Student: The target is a J domain-containing protein from Fagaceae: MAAINTLDIAEEKFGAGKVKEALKLANLVKNLSNCPNVDKYRAAYKVHLAHNDLAVLGLKDDTNYSTDKITEKYLKLVQLLHPNVNSSCAAPSAFQRVTRAWEILTDAPRSGMRLLPPSKRNKAR

The starting design is a 67-residue minibinder: MSAHEQYKVQIENAIERFERRLKKAKSGKGSKKNKKEIRKLRRRLKILESLLKDTEKAIKKEKARRQ

Computed backbone of the complex, before any changes:
């Protein structure tokens, strides 16, 4: 199997707005080969599929995470998504989304803010 | 503004947040917990400063190529 060709198809699916299909193809590459770059592509696609700020950082929708844990996830993701190391077309927008999630979740640590990330309440009203 | 310049702003804002926390930790008591906080903040700043340098090099190279 040509892992590079499969990732090229995943990039085309992402560009067409078919992010779930892009991630499915990247998962197949991960399962069938030891391609070292596939985790970078998977990380970018997963950010775009996330439904909330915690999910953007790869955290379950749980209110018990410390600022340290949230920040560690942020730092790991931005290193994986930086355009110097990530060739996926999904990486630049994923980098910005991850940074925004971290800023929202840690910008003003208040009791209860981690239960309802501020970004959701800003847009609907 | 280019994508690299947008990354630069985001990284600089993050650095500023950690620098403020580091300054507070340095001005406080020299407890074990506080010393651990200082080491953690310095490690996180080192990561972000490395990303900033990579971003700044890319911006400088891009501007030089356009001239």
């Amino acid at each position: 199997m040509a892992a590079i060709n499969t990732l090229d198809i995943a990039e085309e699916k992402f560009g067409a707005g078919k992010v779930k299909e892009a991630l499915k193809l990247a998962n197949l590459v991960k399962n069938l080969s030891n391609c070292p770059n596939v985790d970078k592509y998977r990380a970018a696609y997963k950010v775009h599929l996330a439904h909330n700020d915690l999910a953007v950082l790869g955290l379950k929708d749980d209110t018990n995470y410390s600022t340290d844990k949230i920040t560690e996830k942020y730092l790991k993701l931005v290193q994986l998504l930086h355009p110097n190391v990530n060739s996926s077309c999904a990486a630049p927008s994923a980098f910005q989304r991850v940074t925004r999630a971290w800023e929202i979740l840690t910008d003003a640590p208040r009791s209860g803010m981690r239960l309802l990330p501020p970004s959701k309440r800003n847009k609907a009203r | 503004m280019s994508a690299h310049e947008q990354y630069k702003v985001q990284i600089e804002n993050a650095i500023e947040r950690f620098e403020r926390r580091l300054k507070k930790a340095k001005s406080g008591k020299g407890s074990k917990k506080n010393k651990k906080e200082i080491r953690k903040l310095r490690r996180r700043l080192k990561i972000l400063e490395s990303l900033l340098k990579d971003t700044e090099k890319a911006i400088k190279k891009e501007k030089a190529r356009r001239q």

Where do they meet?

Tutor: Two binder helices lie against a mostly helical site. The first runs past target Pro83, Phe95 and Trp102, while the second reaches from target Asp68 across Leu75 to His82. All structures and binding effects here come from computation, not measurement.

Student: Trial 1 swaps binder Ala14 to Trp and Leu51 to Ser. The alanine rests against target Trp102, and the leucine against Gln79 and His82. What happens?

Tutor: Computed binding goes down sharply relative to the parent, meaning the best design so far. No reliable pose emerges. Tryptophan may crowd the interface and serine may give up useful packing, but their effects cannot be separated.

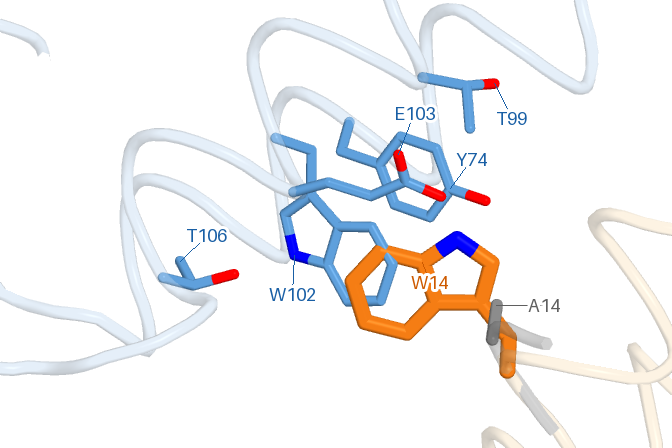
Ala14 to Trp, overlaid on the parent's pose near target Tyr74 and Trp102, with the old side chain gray, the new one orange and target residues blue. Here and below, any dashes link polar atoms that lie close in one sampled model; the text follows the consensus of the predictions, so the two can differ.

Student: Trial 2 changes binder Ile11 to Tyr and Leu48 to Lys. The originals touch target Phe95 and Leu75, respectively.

Tutor: The pair is predicted to be strongly deleterious, and the binder cannot be placed with confidence. Both target partners are nonpolar, so a bulky phenol or a charged amine could be hard to accommodate.

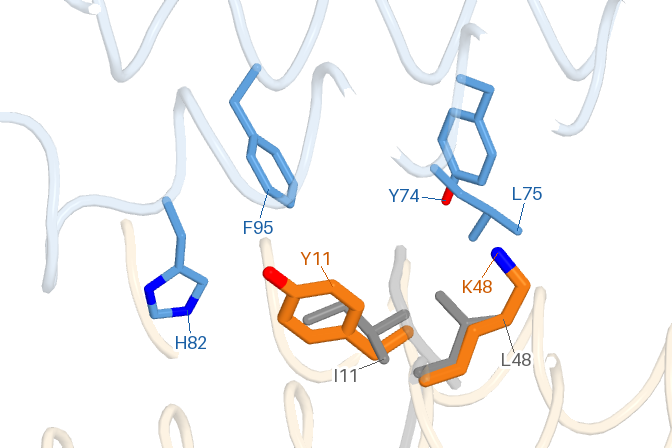
Ile11 to Tyr and Leu48 to Lys, overlaid on the parent's pose near target Leu75 and Phe95.

Student: Trial 3 swaps only binder Leu51 to Gln, beside target Gln79 and His82.

Tutor: Computed binding falls steeply, again without a dependable pose. Glutamine is roughly leucine's size but polar, which suggests that nonpolar packing matters here, even against polar neighbours.

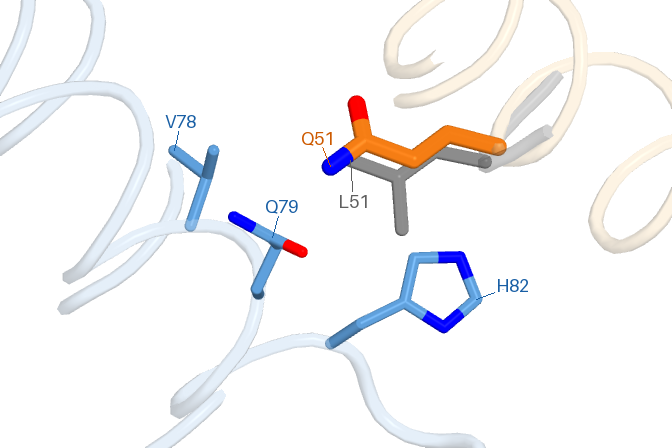
Leu51 to Gln, overlaid on the parent's pose near target Val78, Gln79 and His82.

Student: Trial 4 combines binder Phe18 to His with Thr55 to Tyr. The phenylalanine contacts target Thr71 and Trp102, and the threonine hydrogen-bonds to His82.

Tutor: This is predicted to be neutral, so the parent stays. The binder shifts, putting His18 against target Glu103 and Tyr55 against target His82 and Pro83. Binder Ala14 and Arg17 leave target Trp102, while hydrogen bonds to the target backbone form elsewhere. Gains and losses may cancel.

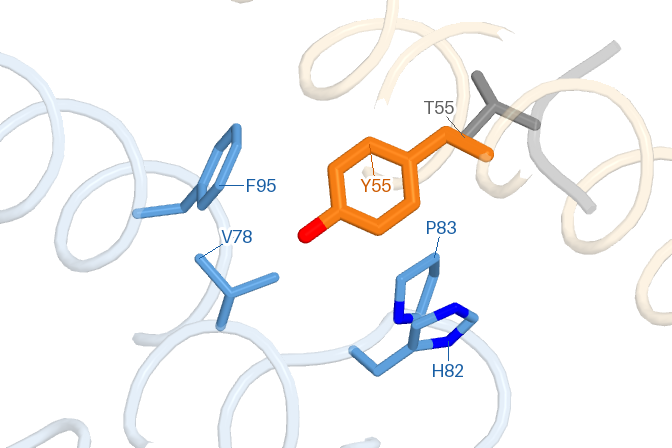
Thr55 to Tyr, with target His82 and Pro83.

Student: In trial 5, it is binder Arg17 to Asp. The arginine lies against target Trp102 and hydrogen-bonds to the side chain and backbone of Thr106.

Tutor: Computed binding goes down. Aspartate still touches target Trp102, but the pose moves and the Thr106 bonds vanish. A short acid probably cannot replace arginine's reach and hydrogen-bond donors.

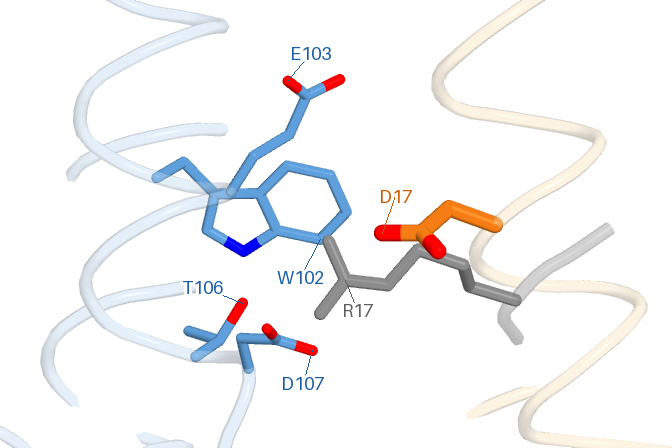
Arg17 to Asp, with target Trp102, Glu103, Thr106 and Asp107.

Student: Trial 6 pairs binder Ile11 to Thr, at target Phe95, with Arg17 to Asn, at target Trp102 and Thr106.

Tutor: Together they are predicted to be strongly deleterious. In a shifted pose, threonine only grazes target Phe95, and asparagine hardly reaches target Ala108 and Pro109. Shortening both side chains likely weakens both contact points, though their shares are unknown.

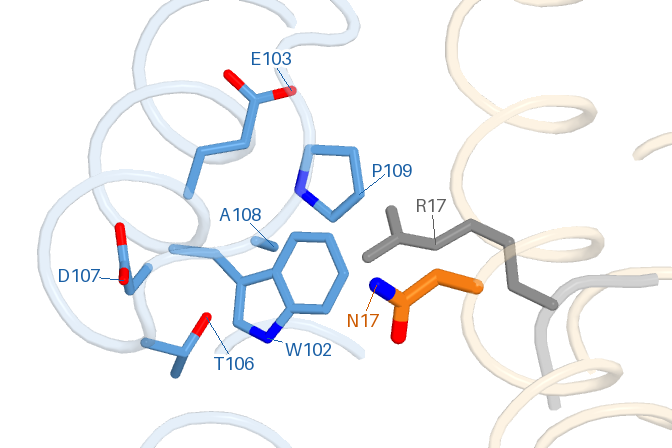
Arg17 to Asn, with target Trp102, Thr106, Ala108 and Pro109.

Student: Trial 7 swaps binder Arg44 to Tyr. The arginine forms a salt bridge with target Asp68, bonds to its backbone, and touches Thr71 and Leu75.

Tutor: Computed binding goes up, and this becomes the parent. Tyrosine lies across target Thr71, Glu72 and Leu75 and hydrogen-bonds to Glu72. Salt bridges also appear from binder Arg21 to target Asp68 and from binder Arg43 to target Glu72. A ring with a polar tip seems to suit this mixed surface, while other arginines pair with the acids.

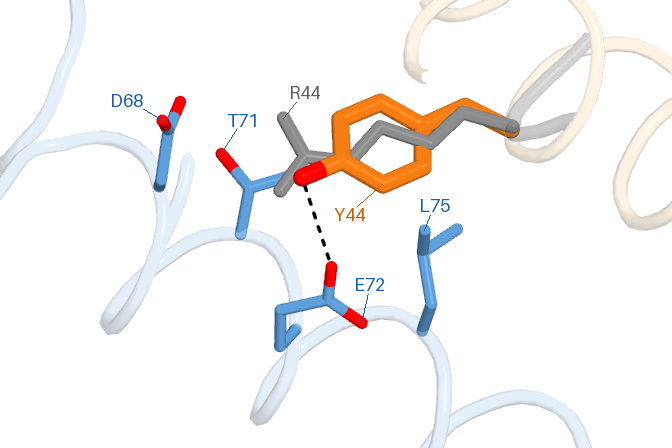
Arg44 to Tyr, with target Asp68, Thr71, Glu72 and Leu75.

Student: What about trial 8, binder Lys40 to Ile? The lysine sits against target Asp68 and pairs with its charge.

Tutor: The swap is predicted to be deleterious. Isoleucine keeps the contact but cannot form a salt bridge, and binder Arg21 loses its bridge to that aspartate too. New contacts along the binder's first helix apparently do not compensate.

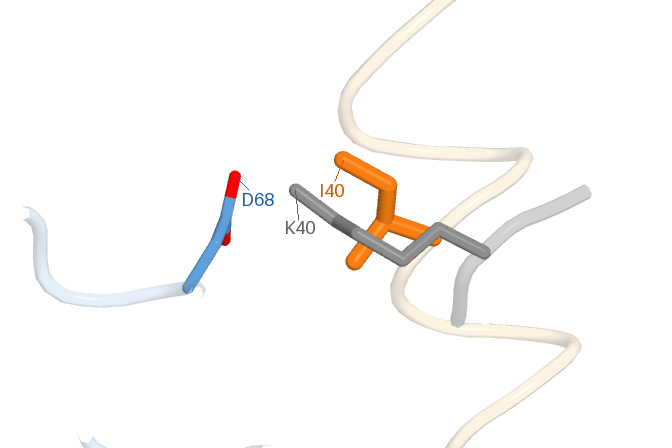
Lys40 to Ile, with target Asp68.

Student: Trial 9 changes binder Arg17 to Gln. In this parent, the arginine touches target Trp102 and hydrogen-bonds to Thr106.

Tutor: Computed binding drops. Glutamine keeps target Trp102 and reaches Pro109, bonding to its backbone, but the Thr106 bond is gone. So is the bridge from binder Arg21 to target Asp68. Arginine's length or charge may matter beyond simply making a hydrogen bond.

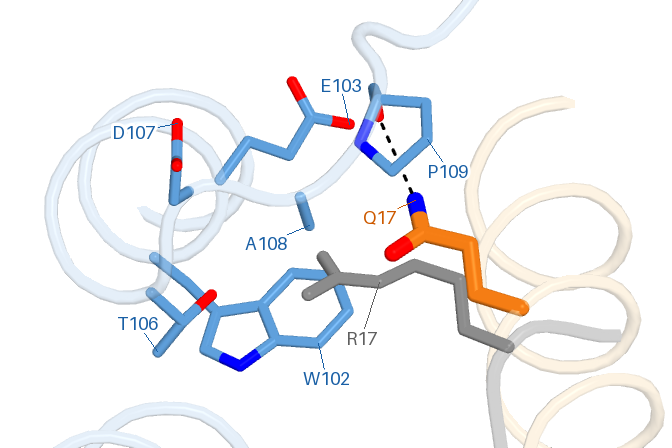
Arg17 to Gln, with target Trp102, Thr106 and Pro109.

Student: Trial 10 brings binder Ile11 to Leu and Ala14 to Pro. The old residues meet target Phe95 and Trp102, respectively.

Tutor: The pair is predicted to be beneficial, and both swaps carry forward. Leucine stays on target Phe95, while proline touches target Tyr74 as well as Trp102. Binder His4 and Asn13 gain hydrogen bonds to target Asn84 and Glu103, though binder Gln6 loses its bond to target Gln96. Proline often strains a helix, but its compact ring may fill space here. Neither swap can be credited alone.

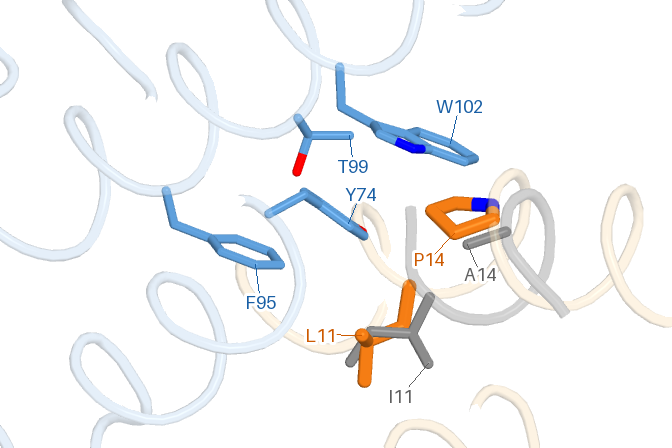
Ile11 to Leu and Ala14 to Pro, with target Tyr74, Phe95 and Trp102.

Student: Trial 11 swaps binder Arg43 to Tyr and Thr55 to Ser. The arginine bridges to target Glu72, and the threonine hydrogen-bonds to target His82.

Tutor: Computed binding is essentially unchanged, and the parent is kept. Serine preserves the hydrogen bond. Binder Tyr43 finds no lasting partner, and binder Tyr44 lets go of target Glu72, hinting that contacts with this acid are dispensable.

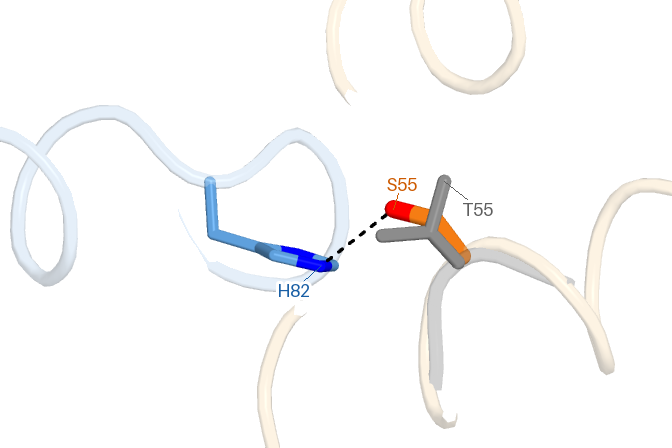
Thr55 to Ser near target His82, with the parent overlaid on the new pose.

Student: Trial 12 has binder Leu48 to Phe and Leu51 to Gly. The first leucine touches target Leu75. The second touches target Val78, Gln79 and His82, and its backbone bonds to that histidine.

Tutor: This combination is predicted to be deleterious. Phenylalanine spreads over target Tyr74, Leu75 and Val78, but glycine retains only the backbone bond. Lost packing, or glycine's tendency to loosen helices, may outweigh anything the ring adds.

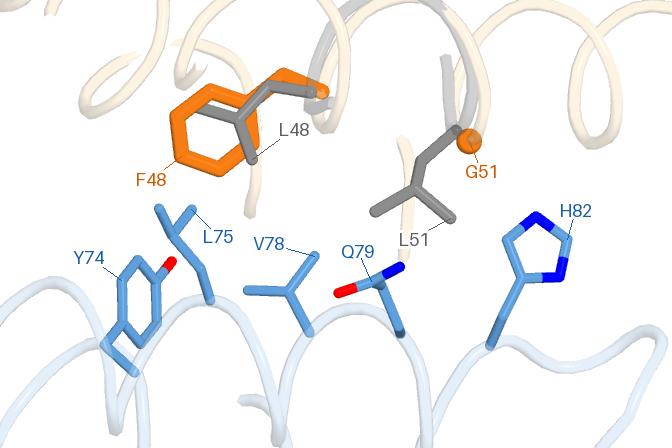
Leu48 to Phe and Leu51 to Gly, with target Tyr74, Leu75, Val78 and His82.

Student: Trial 13 changes binder Tyr7 to Leu and Phe18 to Leu. The tyrosine contacts target His82, Pro83 and Phe95 and bonds to the Val78 backbone. The phenylalanine meets target Thr71 and Trp102.

Tutor: Computed binding rises, making this the parent. Binder Leu7 keeps the tyrosine's packing partners without its hydrogen bond, and Leu18 only brushes target Trp102. Binder Arg17 gains packing and a backbone bond at target Glu103, and binder Arg21 bridges to target Asp68 again. Smaller side chains may let the helix settle, though either swap could be responsible.

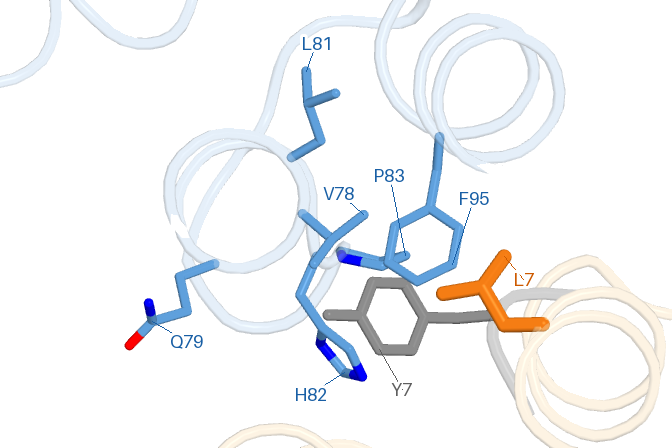
Tyr7 to Leu, with target Val78, His82, Pro83 and Phe95.

Student: Trial 14 takes binder Leu7 to Asp and Pro14 to Tyr. The leucine sits among target His82, Pro83 and Phe95, and the proline against Tyr74 and Trp102.

Tutor: The predicted effect is strongly deleterious, with no trustworthy pose to inspect. Burying a charge and forcing a large ring into a small space are both plausible causes.

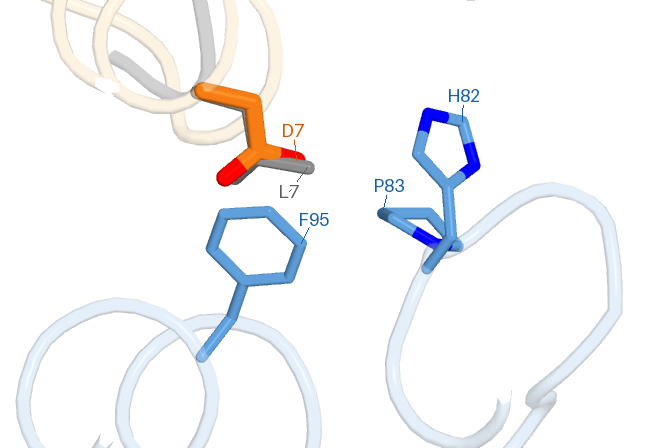
Leu7 to Asp, overlaid on the parent's pose near target His82, Pro83 and Phe95.

Student: Trial 15 is binder Leu11 to Met, at the contact with target Phe95.

Tutor: It is predicted to be neutral, so leucine stays. Methionine meets the same ring, and seems to offer a comparable nonpolar surface.

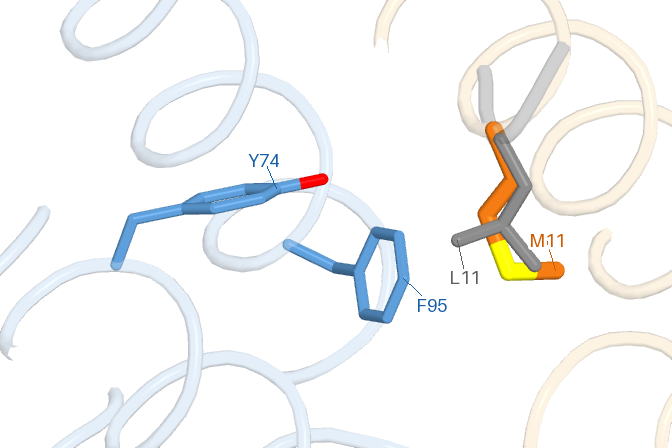
Leu11 to Met, with target Tyr74 and Phe95.

Student: Trial 16 swaps binder Arg21 to Lys and Tyr44 to Gln. The arginine bridges to target Asp68. The tyrosine covers target Thr71, Glu72 and Leu75, with a hydrogen bond to Glu72.

Tutor: Computed binding goes down. Lysine keeps the charge but loses the bridge, merely skimming target Thr67, and glutamine holds only target Leu75. Shorter reach, the missing ring, or both could explain it.

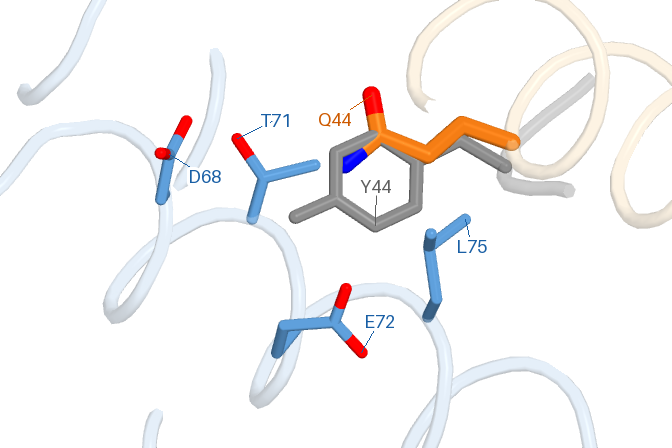
Tyr44 to Gln, with target Thr71, Glu72 and Leu75.

Student: And trial 17, binder Gln10 to Leu? The glutamine lies against target Phe95 and Gln96 and bonds to the latter's backbone.

Tutor: Computed binding holds about level, and the parent remains. Leucine touches both residues without the hydrogen bond, so that bond may add little, or nonpolar contact may make up for it.

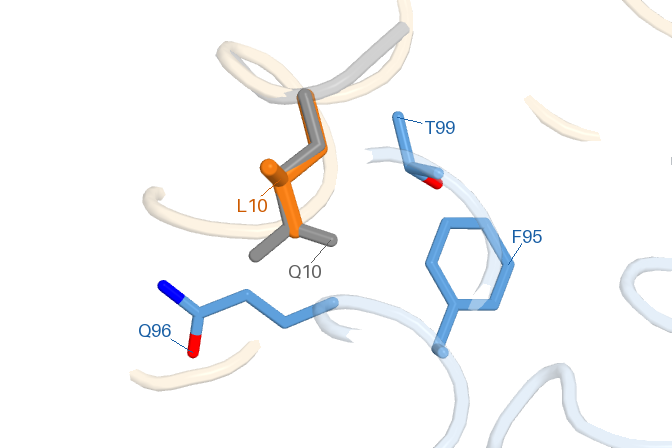
Gln10 to Leu, with target Phe95, Gln96 and Thr99.

Student: Trial 18 combines binder Leu7 to Glu with Arg21 to Asn. The leucine contacts target His82, Pro83 and Phe95, and the arginine pairs with target Asp68.

Tutor: These swaps are predicted to be deleterious. Glutamate keeps leucine's neighbours and adds a hydrogen bond to target His82, while asparagine has no stable contact. The new bond probably cannot repay the cost of partly burying an acid, losing the salt bridge, or both.

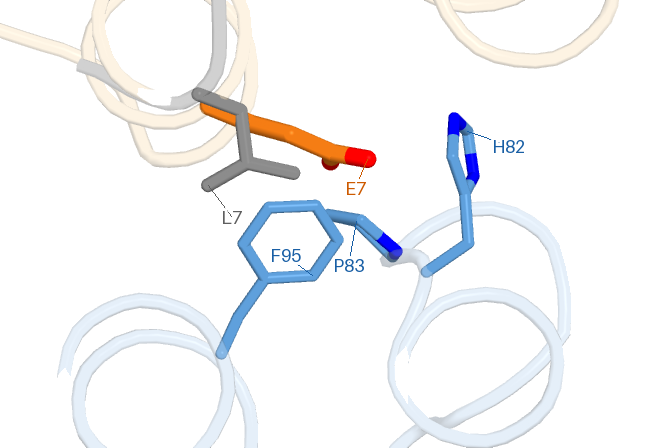
Leu7 to Glu, with target His82, Pro83 and Phe95.

Student: Which design comes out best overall?

Tutor: The one from trial 13, carrying Tyr7 to Leu, Ile11 to Leu, Ala14 to Pro, Phe18 to Leu and Arg44 to Tyr. Its computed binding is far better than the start's, and its interface is confidently predicted. Its sequence is: MSAHEQLKVQLENPIERLERRLKKAKSGKGSKKNKKEIRKLRRYLKILESLLKDTEKAIKKEKARRQ

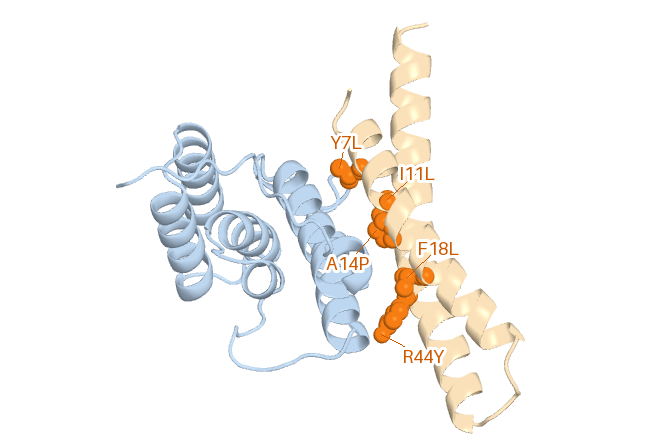
The final complex, with the target pale blue, the binder pale orange and side chains that differ from the start as orange spheres.

Student: So what does this target want from a binder?

Tutor: The predictions favor a nonpolar centre. That means leucine at binder position 7 and leucine or methionine at 11, both against target Phe95, and a compact residue at 14 beside target Tyr74 and Trp102. Binder leucines at 48 and 51 cover the target from Tyr74 to His82, and tyrosine at binder position 44 lies over target Thr71 and Leu75.

Around that centre, they favor long, positive side chains: binder Arg17 by target Trp102 through Asp107, and binder Lys40 and probably Arg21 at target Asp68. Binder positions 10, 43 and 55 appear more tolerant.

On the binder, they argue against shortening Arg17, removing the charge at 40, or making 51 polar. Acids at 7, large rings at 14, tyrosine or threonine at 11 and lysine at 48 also look unfavorable, though that evidence comes only from paired swaps.